# Fitting a nanobody to an archaeal phosphopantetheinyl transferase domain

Our target is an archaeal 4'-phosphopantetheinyl transferase domain-containing protein: MVATRYSFINAKIFNYDTISIIMIEGIGVDIEEIQRFKTKKIEKFLNSVFTKREIAYCENKKDPSMSLAGKFCAKEAVIKASKKALSPREIEILNKKDGKVKVYISGSYKKNILCSISHTKRNAIAFVIISA

Our starting binder is this nanobody: DVQLVESGGGLVHPGGSLRLSCAASGRHFSTLNMGWFRQAPGKDREFVAAIRDSGGTTYYADSVQGRFTISRDNDKNSVYLQMNSLKPEDTAVYYCAAGYFKSSYRSPVTYVYWGRGTQVTVSS

In silico complex, binder last:
């Protein structure tokens, strides 16, 4: 049971038939200036960090630098949240048609890695949770 | 493209000092996080020191803390490793590395560019 007797407010918000308990194994956050990605880009930088699918997605956006900064932040956040040493290209940040982010590690979709990306005019931020 | 060339290696007696240099070619040096790694024969490449692109934050392996100092000069596109109080166990090929990520600075897999290395031998 999720509710303790010392936390009665928490107990009244649970529906025991539908409650799922998620164990968090890691959290990561990263913020980047979008201008870092607006300077003259070297093809080797892009290919060393991003996959072909990621580059293609970002280049089709109104502001490719904003999209690239977002995916870069997501990769950094995944690395921070992970106990494993991961290279940038092993981590693939893809989008569903509805815009939601999916994280792939070495080609495999990781349902337990949750990621959200947000932007201002100047900065991109990504937040990652790795659950059990 | 970034090319990294190490220099300053050599033979030195225990207790001696060496200064390694790593010259980076190409633009955007100031956006790179830099690291030094070393590899002794038959061993895995190990982390020695790292410095953030801003130059204000440095990291060291426990085995070199207090003896080695990493620094950078963005005007000269260079990073340095001052090695003092050298021991025989410091004998290795030392590699300069550069990458774009801040996380996992101790892991070689996050570094994109690597030099060919410079030999350091500490022997009586």
């Amino acid at each position: 049971m999720v509710a303790t007797r010392y936390s009665f407010i928490n107990a009244k918000i649970f529906n025991y038939d539908t409650i799922s308990i998620i164990m968090i194994e890691g959290i990561g956050v990263d913020i980047e200036e979008i201008q870092r990605f607006k300077t003259k880009k070297i093809e080797k930088f892009l290919n060393s960090v991003f996959t072909k699918r990621e580059i293609a997605y970002c280049e089709n956006k109104k502001d490719p630098s904003m999209s690239l900064a977002g995916k870069f932040c997501a990769k950094e956040a995944v690395i921070k949240a992970s106990k494993k040493a991961l290279s940038p290209r092993e981590i693939e940040i893809l989008n569903k048609k509805d815009g939601k982010v999916k994280v792939y590690i070495s080609g495999s979709y990781k349902k337990n890695i949750l990621c959200s990306i947000s932007h201002t005019k100047r900065n991109a931020i990504a937040f990652v949770i790795i659950s059990a | 493209d970034v090319q990294l060339v190490e220099s300053g290696g050599g033979l030195v007696h225990p207790g001696g000092s060496l200064r390694l240099s790593c010259a980076a070619s190409g633009r955007h040096f100031s956006t790179l996080n830099m690291g030094w790694f070393r590899q002794a024969p038959g061993k895995d490449r190990e982390f020695v020191a790292a410095i953030r692109d801003s130059g204000g934050t440095t990291y060291y392996a426990d085995s070199v803390q207090g003896r080695f100092t990493i620094s950078r000069d963005n005007d000269k596109n260079s990073v340095y490793l001052q090695m003092n109080s050298l021991k025989p166990e410091d004998t290795a090929v030392y590699y300069c590395a550069a990458g774009y990520f801040k996380s996992s600075y101790r892991s070689p897999v996050t570094y994109v560019y690597w030099g060919r290395g410079t030999q350091v031998t500490v022997s009586s």

Let's begin with the site, which is largely helical and is met mainly by the binder's CDR3 loop. Binder Phe101 sits among target residues including Val49, Phe72 and Ile79. Next to it, binder Lys102 forms salt bridges with the target's Asp30 and Glu32, and binder Ser103 hydrogen-bonds to target Glu76.

Numbering runs sequentially along each chain. Every structure and outcome here is computed rather than measured, with effects judged by comparing predicted interfaces.

## 1. Arginine 27 to valine and valine 109 to proline

Binder Arg27, in CDR1, has no consistent contact with the target, while Val109, in CDR3, rests against the target loop of Ala85, Leu86 and Ser87.

Together, the mutations are predicted to stabilize the complex, and this becomes the running best. Pro109 keeps the loop contacts and Val27 remains uninvolved. Binder Thr110 now meets target Ile79, and binder Asp1 leaves target Lys44. Proline may stiffen CDR3 helpfully, but we cannot credit either mutation alone.

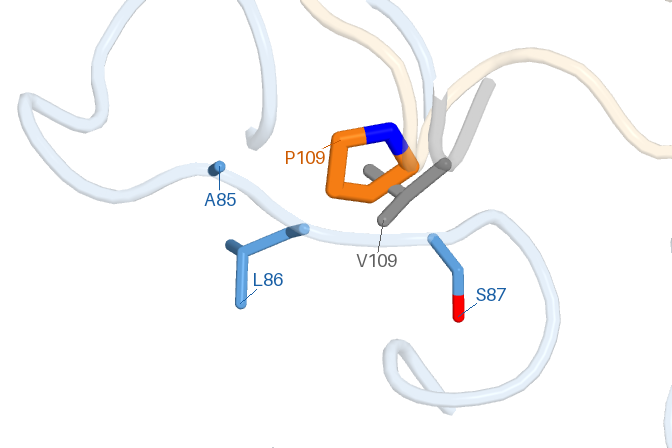
Valine 109 (gray) to proline (orange), beside target Ala85, Leu86 and Ser87 (blue). Here and below, any dashes link polar atoms that lie close in one sampled model; the discussion ignores those that don't recur across predictions.

## 2. Serine 104 to glycine

Binder Ser104 only grazes target Ile79. Removing its side chain comes out ahead in the prediction, so we carry it forward.

Glycine makes the same faint contact, but binder Lys102 gains a salt bridge to target Glu76, and binder Ser103 now presses against that glutamate and hydrogen-bonds to its backbone. Binder Val112 loses target Ser48. Glycine's backbone freedom probably lets its neighbours settle closer.

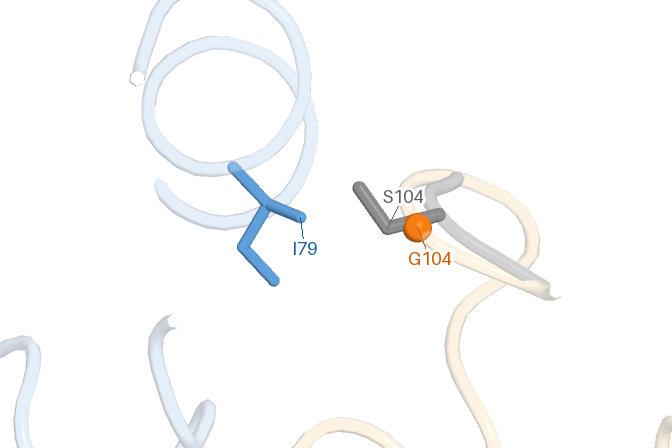
Serine 104 to glycine, near target Ile79.

## 3. Tyrosine 100 to histidine

Binder Tyr100 lies against target Phe45, Ser48 and Val49, and its backbone hydrogen-bonds to target Arg36.

Histidine is predicted to be tolerated, without gain, so tyrosine stays. The smaller ring keeps Phe45 and Val49 and hydrogen-bonds to Ser48, while the Arg36 bond disappears. These changes may roughly cancel.

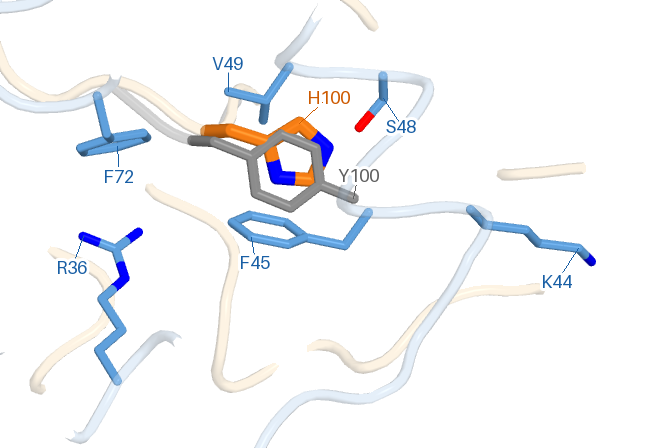
Tyrosine 100 to histidine, with target Arg36, Phe45, Ser48 and Val49.

## 4. Phenylalanine 101 to tyrosine

Binder Phe101 is surrounded by target Val49, Phe72, Lys75, Glu76, Ile79 and Pro88. What does adding a hydroxyl do?

The variant is expected to be a weaker binder than the running best. The ring keeps its neighbours and binder Val112 regains target Ser48, but binder Lys102 loses its salt bridge to Glu76. The hydroxyl may sit awkwardly in this largely nonpolar pocket and shift the loop.

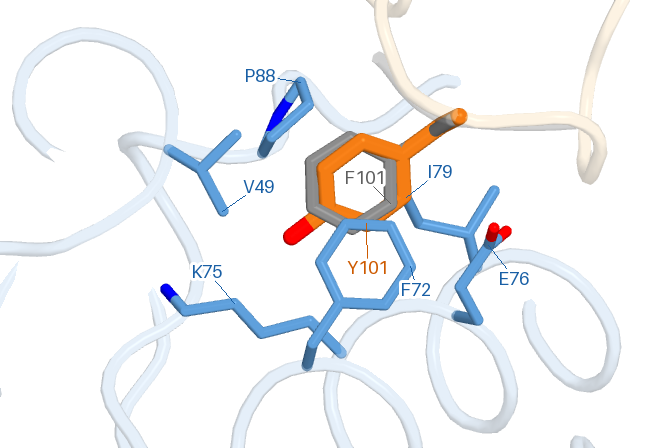
Phenylalanine 101 to tyrosine, among target Val49, Phe72, Glu76 and Ile79.

## 5. Valine 112 to asparagine

In the running best, binder Val112 has no lasting partner on the target. Asparagine is predicted to be advantageous, and we keep it.

Asn112 brushes target Ser48 and Arg89, while binder Tyr100 loses its backbone bond to target Arg36. An amide plausibly suits these polar neighbours, though such light contacts hardly explain the gain.

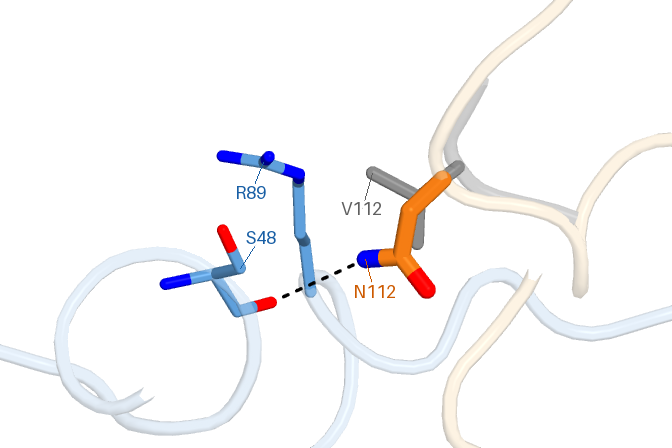
Valine 112 to asparagine, near target Ser48 and Arg89.

## 6. Glycine 26 to glutamine

Over in CDR1, binder Gly26 just reaches target Lys44. The glutamine variant comes out level in the prediction and is not retained. Gln26 finds no regular partner, which suggests this position contributes little.

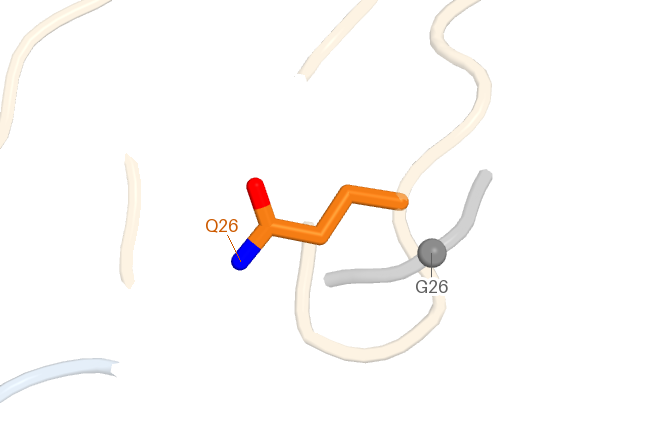
Glycine 26 to glutamine, with no target residue close enough to show.

## 7. Phenylalanine 101 to leucine

We return to binder Phe101, in the pocket around target Phe72 and Ile79. Leucine is expected to bind about equally well, leaving the running best unchanged.

It keeps every pocket contact except Ile79, which binder Thr110 picks up, and binder Tyr100 recovers its bond to target Arg36. Apparently, a sizeable nonpolar side chain can serve here without being aromatic.

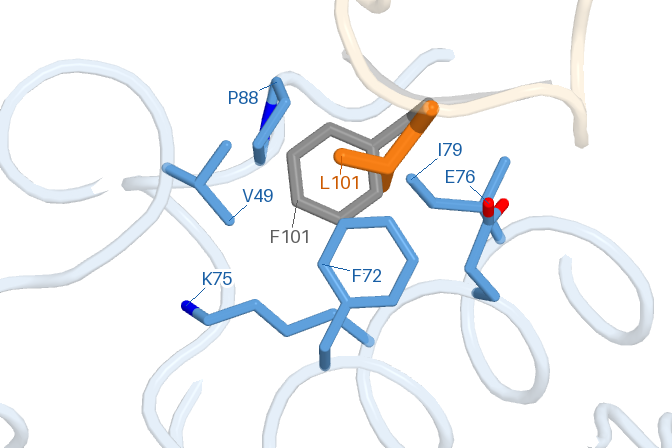
Phenylalanine 101 to leucine, among target Val49, Phe72, Ile79 and Pro88.

## 8. Serine 103 to leucine

Binder Ser103 hydrogen-bonds to both the side chain and backbone of target Glu76, and nestles against target Ile79 and Lys80.

Leucine is predicted to destabilize the complex severely. Of the hydrogen bonds, only the one from its own backbone survives. It also loses Ile79, although binder Thr110 gains that contact and binder Pro109 gains target Leu86. Extra packing seems a poor substitute for a small hydroxyl.

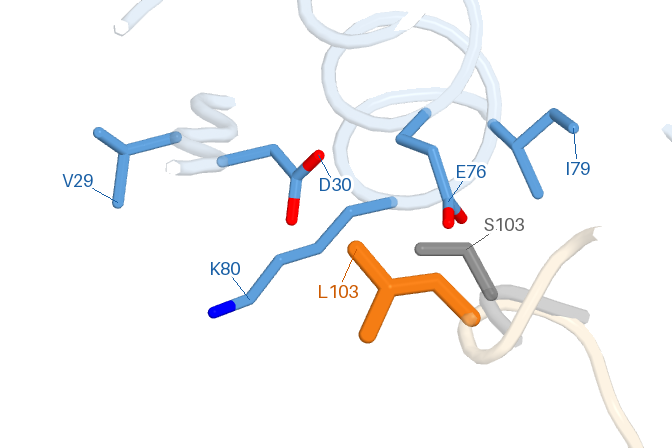
Serine 103 to leucine, with target Asp30, Glu76, Ile79 and Lys80.

## 9. Phenylalanine 101 to valine and serine 103 to methionine

Now we change both the binder's pocket residue, Phe101, and Ser103, its hydrogen-bonding partner for target Glu76. This variant falls far behind in the prediction.

Val101 no longer reaches target Val49 or Lys75. Met103 preserves the packing but lacks serine's side-chain hydrogen bonds. An underfilled pocket and lost polar contacts could both contribute.

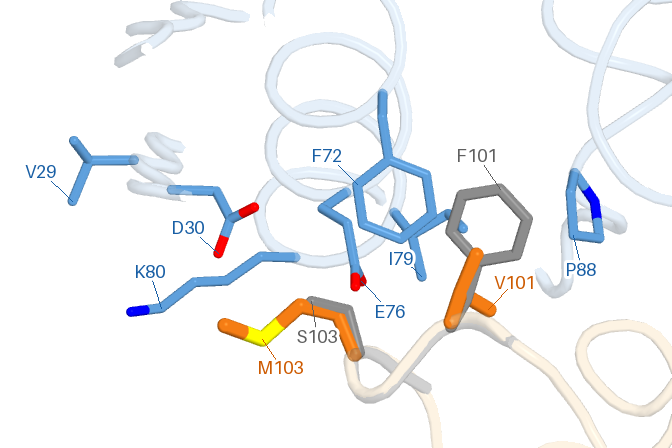
Phenylalanine 101 to valine and serine 103 to methionine, with target Phe72, Glu76, Ile79 and Lys80.

## 10. Aspartate 53 to tryptophan and glycine 104 to isoleucine

Binder Asp53, in CDR2, forms a salt bridge with target Arg36, and binder Gly104 skims target Ile79.

The pair of mutations is predicted to be highly damaging. The binder cannot be placed reliably, so we have no new contacts to read. Removing the charge or restricting the backbone at 104 might be responsible.

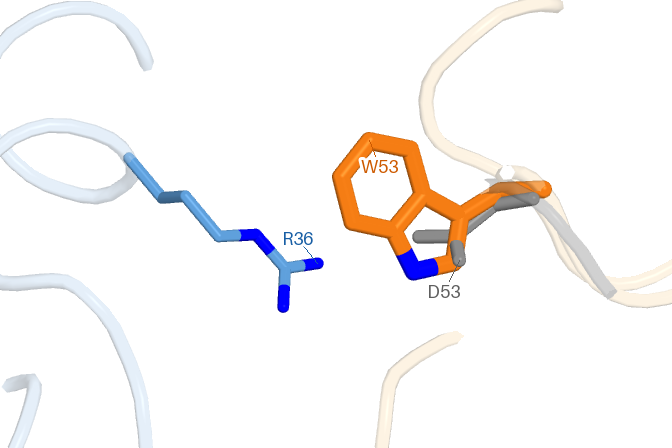
Aspartate 53 to tryptophan near target Arg36, with the variant superimposed on the earlier design's pose.

## 11. Tyrosine 100 to leucine and threonine 110 to leucine

Binder Tyr100 leans on target Phe45, Ser48 and Val49, while binder Thr110 lightly touches target Ile79, Leu86 and Pro88. With two leucines, we expect a much weaker binder.

Leu100 keeps Phe45 but trades Ser48 and Val49 for target Arg36 and Phe72. Leu110 meets Ile79, and CDR1 gains contacts with target Lys41 and Phe45. Binder Ser103, however, loses its packing against target Glu76 and its bond to that residue's backbone. Perhaps the binder shifts at the expense of this polar anchor.

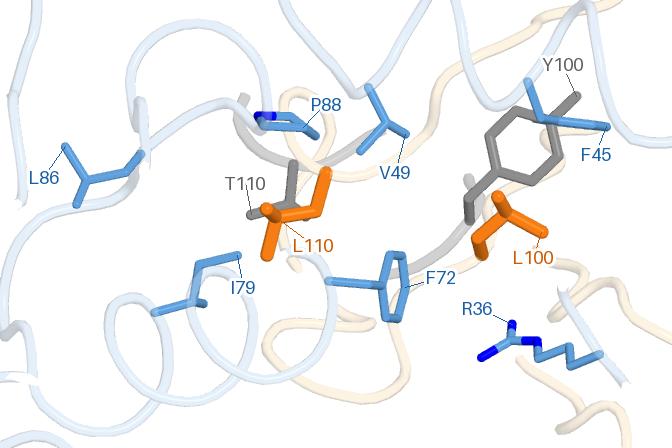
Tyrosine 100 to leucine and threonine 110 to leucine, with target Arg36, Phe45, Phe72 and Ile79.

## 12. Serine 103 to glutamine

Here binder Ser103, bonded to target Glu76, gives way to a longer polar residue. The variant comes out behind in the prediction.

Gln103 keeps the packing and the bond from its own backbone, but loses the other two hydrogen bonds. Polarity alone seems insufficient, probably because the spacing suits a short side chain.

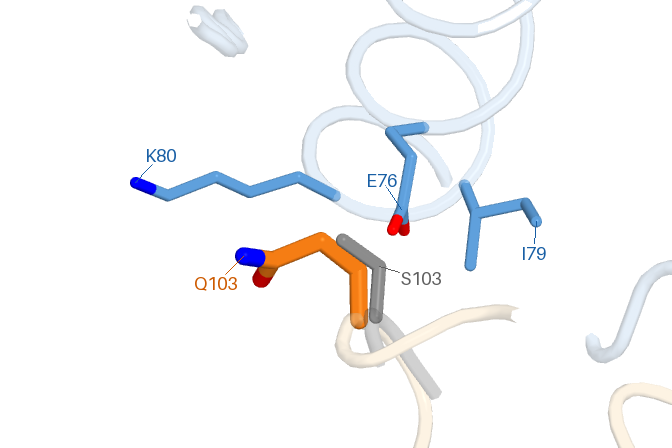
Serine 103 to glutamine, beside target Glu76, Ile79 and Lys80.

## 13. Asparagine 112 to aspartate

Binder Asn112 sits at the fringe of target Ser48 and Arg89. Aspartate has nearly the same shape, with a negative charge.

The mutation is predicted to stabilize the complex and joins the running best. Asp112 forms a salt bridge with Arg89, making charge pairing the likely reason.

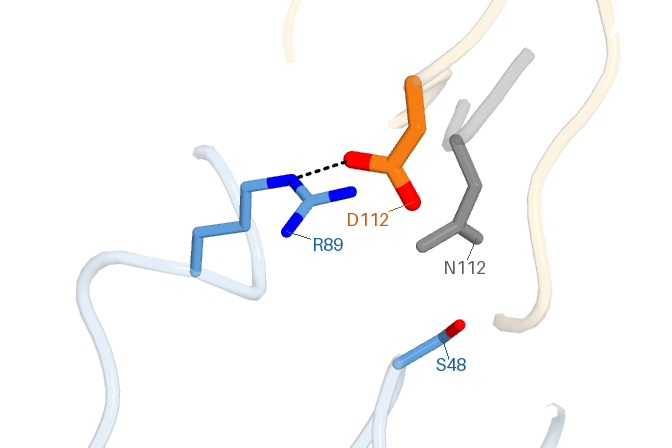
Asparagine 112 to aspartate, with target Ser48 and Arg89.

## 14. Phenylalanine 101 to tryptophan and aspartate 112 to tyrosine

Binder Phe101 occupies the pocket by target Phe72, and binder Asp112 pairs with target Arg89. Replacing both is predicted to destabilize the complex greatly.

No trustworthy arrangement of the two proteins emerges. Tryptophan may overfill the pocket, and tyrosine cannot supply the salt bridge, but we cannot separate their effects.

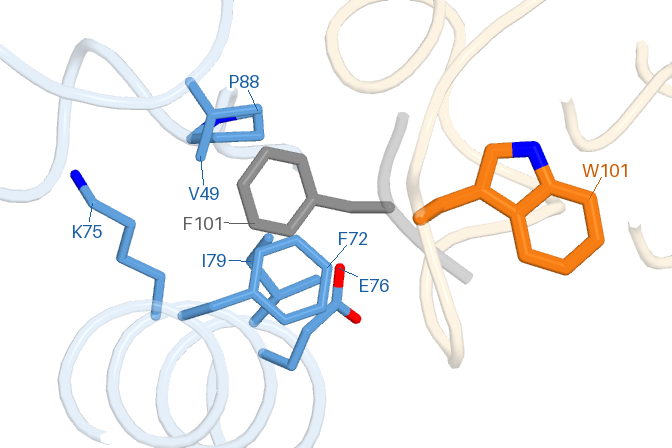
Phenylalanine 101 to tryptophan, with target Val49, Phe72, Ile79 and Pro88.

## 15. Histidine 28 to aspartate and tyrosine 100 to threonine

Binder His28 makes glancing contact with target Lys41, and binder Tyr100 covers target Phe45, Ser48 and Val49.

In the prediction, this variant trails the running best by a wide margin. Asp28 has no stable contact, and Thr100 retains only Phe45. Reduced coverage of that helix is a plausible cause, though Asp28 may contribute.

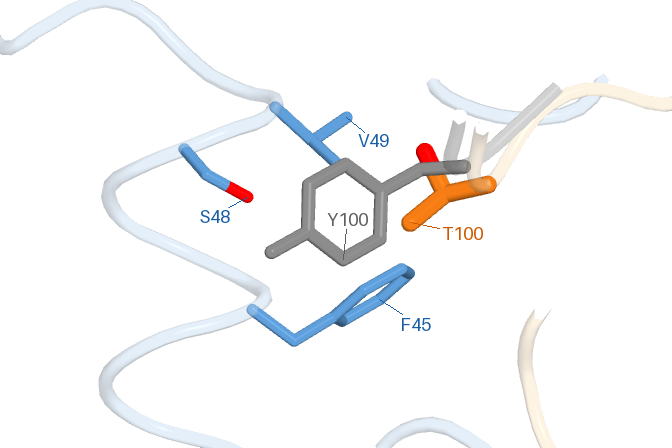
Tyrosine 100 to threonine, against target Phe45, Ser48 and Val49.

## What this target wants from a binder

The overall best carries Val27, Gly104, Pro109 and Asp112. Its interface is confidently modelled, and it is expected to be a much stronger binder than the start.

Here is its sequence: DVQLVESGGGLVHPGGSLRLSCAASGVHFSTLNMGWFRQAPGKDREFVAAIRDSGGTTYYADSVQGRFTISRDNDKNSVYLQMNSLKPEDTAVYYCAAGYFKSGYRSPPTYDYWGRGTQVTVSS

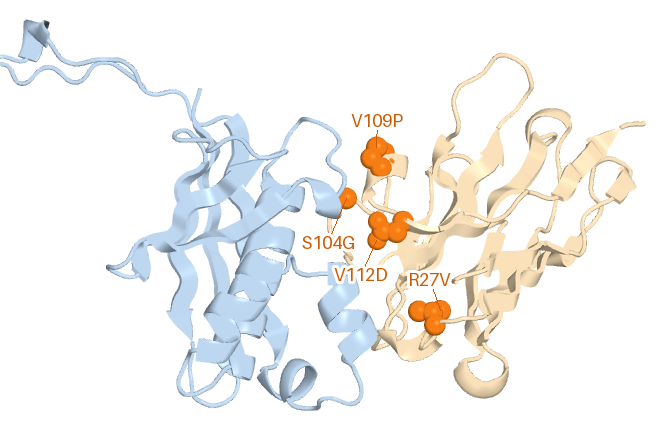
The whole final complex, with the target pale blue, the binder pale orange and side chains that differ from the start as orange spheres.

The predictions favor an interface carried by binder positions 100 to 103. They favor a ring at 100, tyrosine or histidine, against target Phe45 and Val49, and phenylalanine or leucine in the pocket at 101. Lys102, never varied here, pairs with target Asp30, Glu32 and Glu76. At 103, they favor serine's short hydroxyl for bonding to Glu76.

Around this core, they favor glycine at 104 and aspartate at 112, facing target Arg89. Pro109 is supported only together with Val27, and the value of binder Asp53's bridge to target Arg36 is never isolated.

They argue against longer side chains at 103 and tyrosine at 101. Less certainly, since these come in pairs of mutations, they disfavor valine or tryptophan at 101 and losing the ring at 100. Above all, they favor preserving the hydrogen bonds to target Glu76 over adding nonpolar contact elsewhere.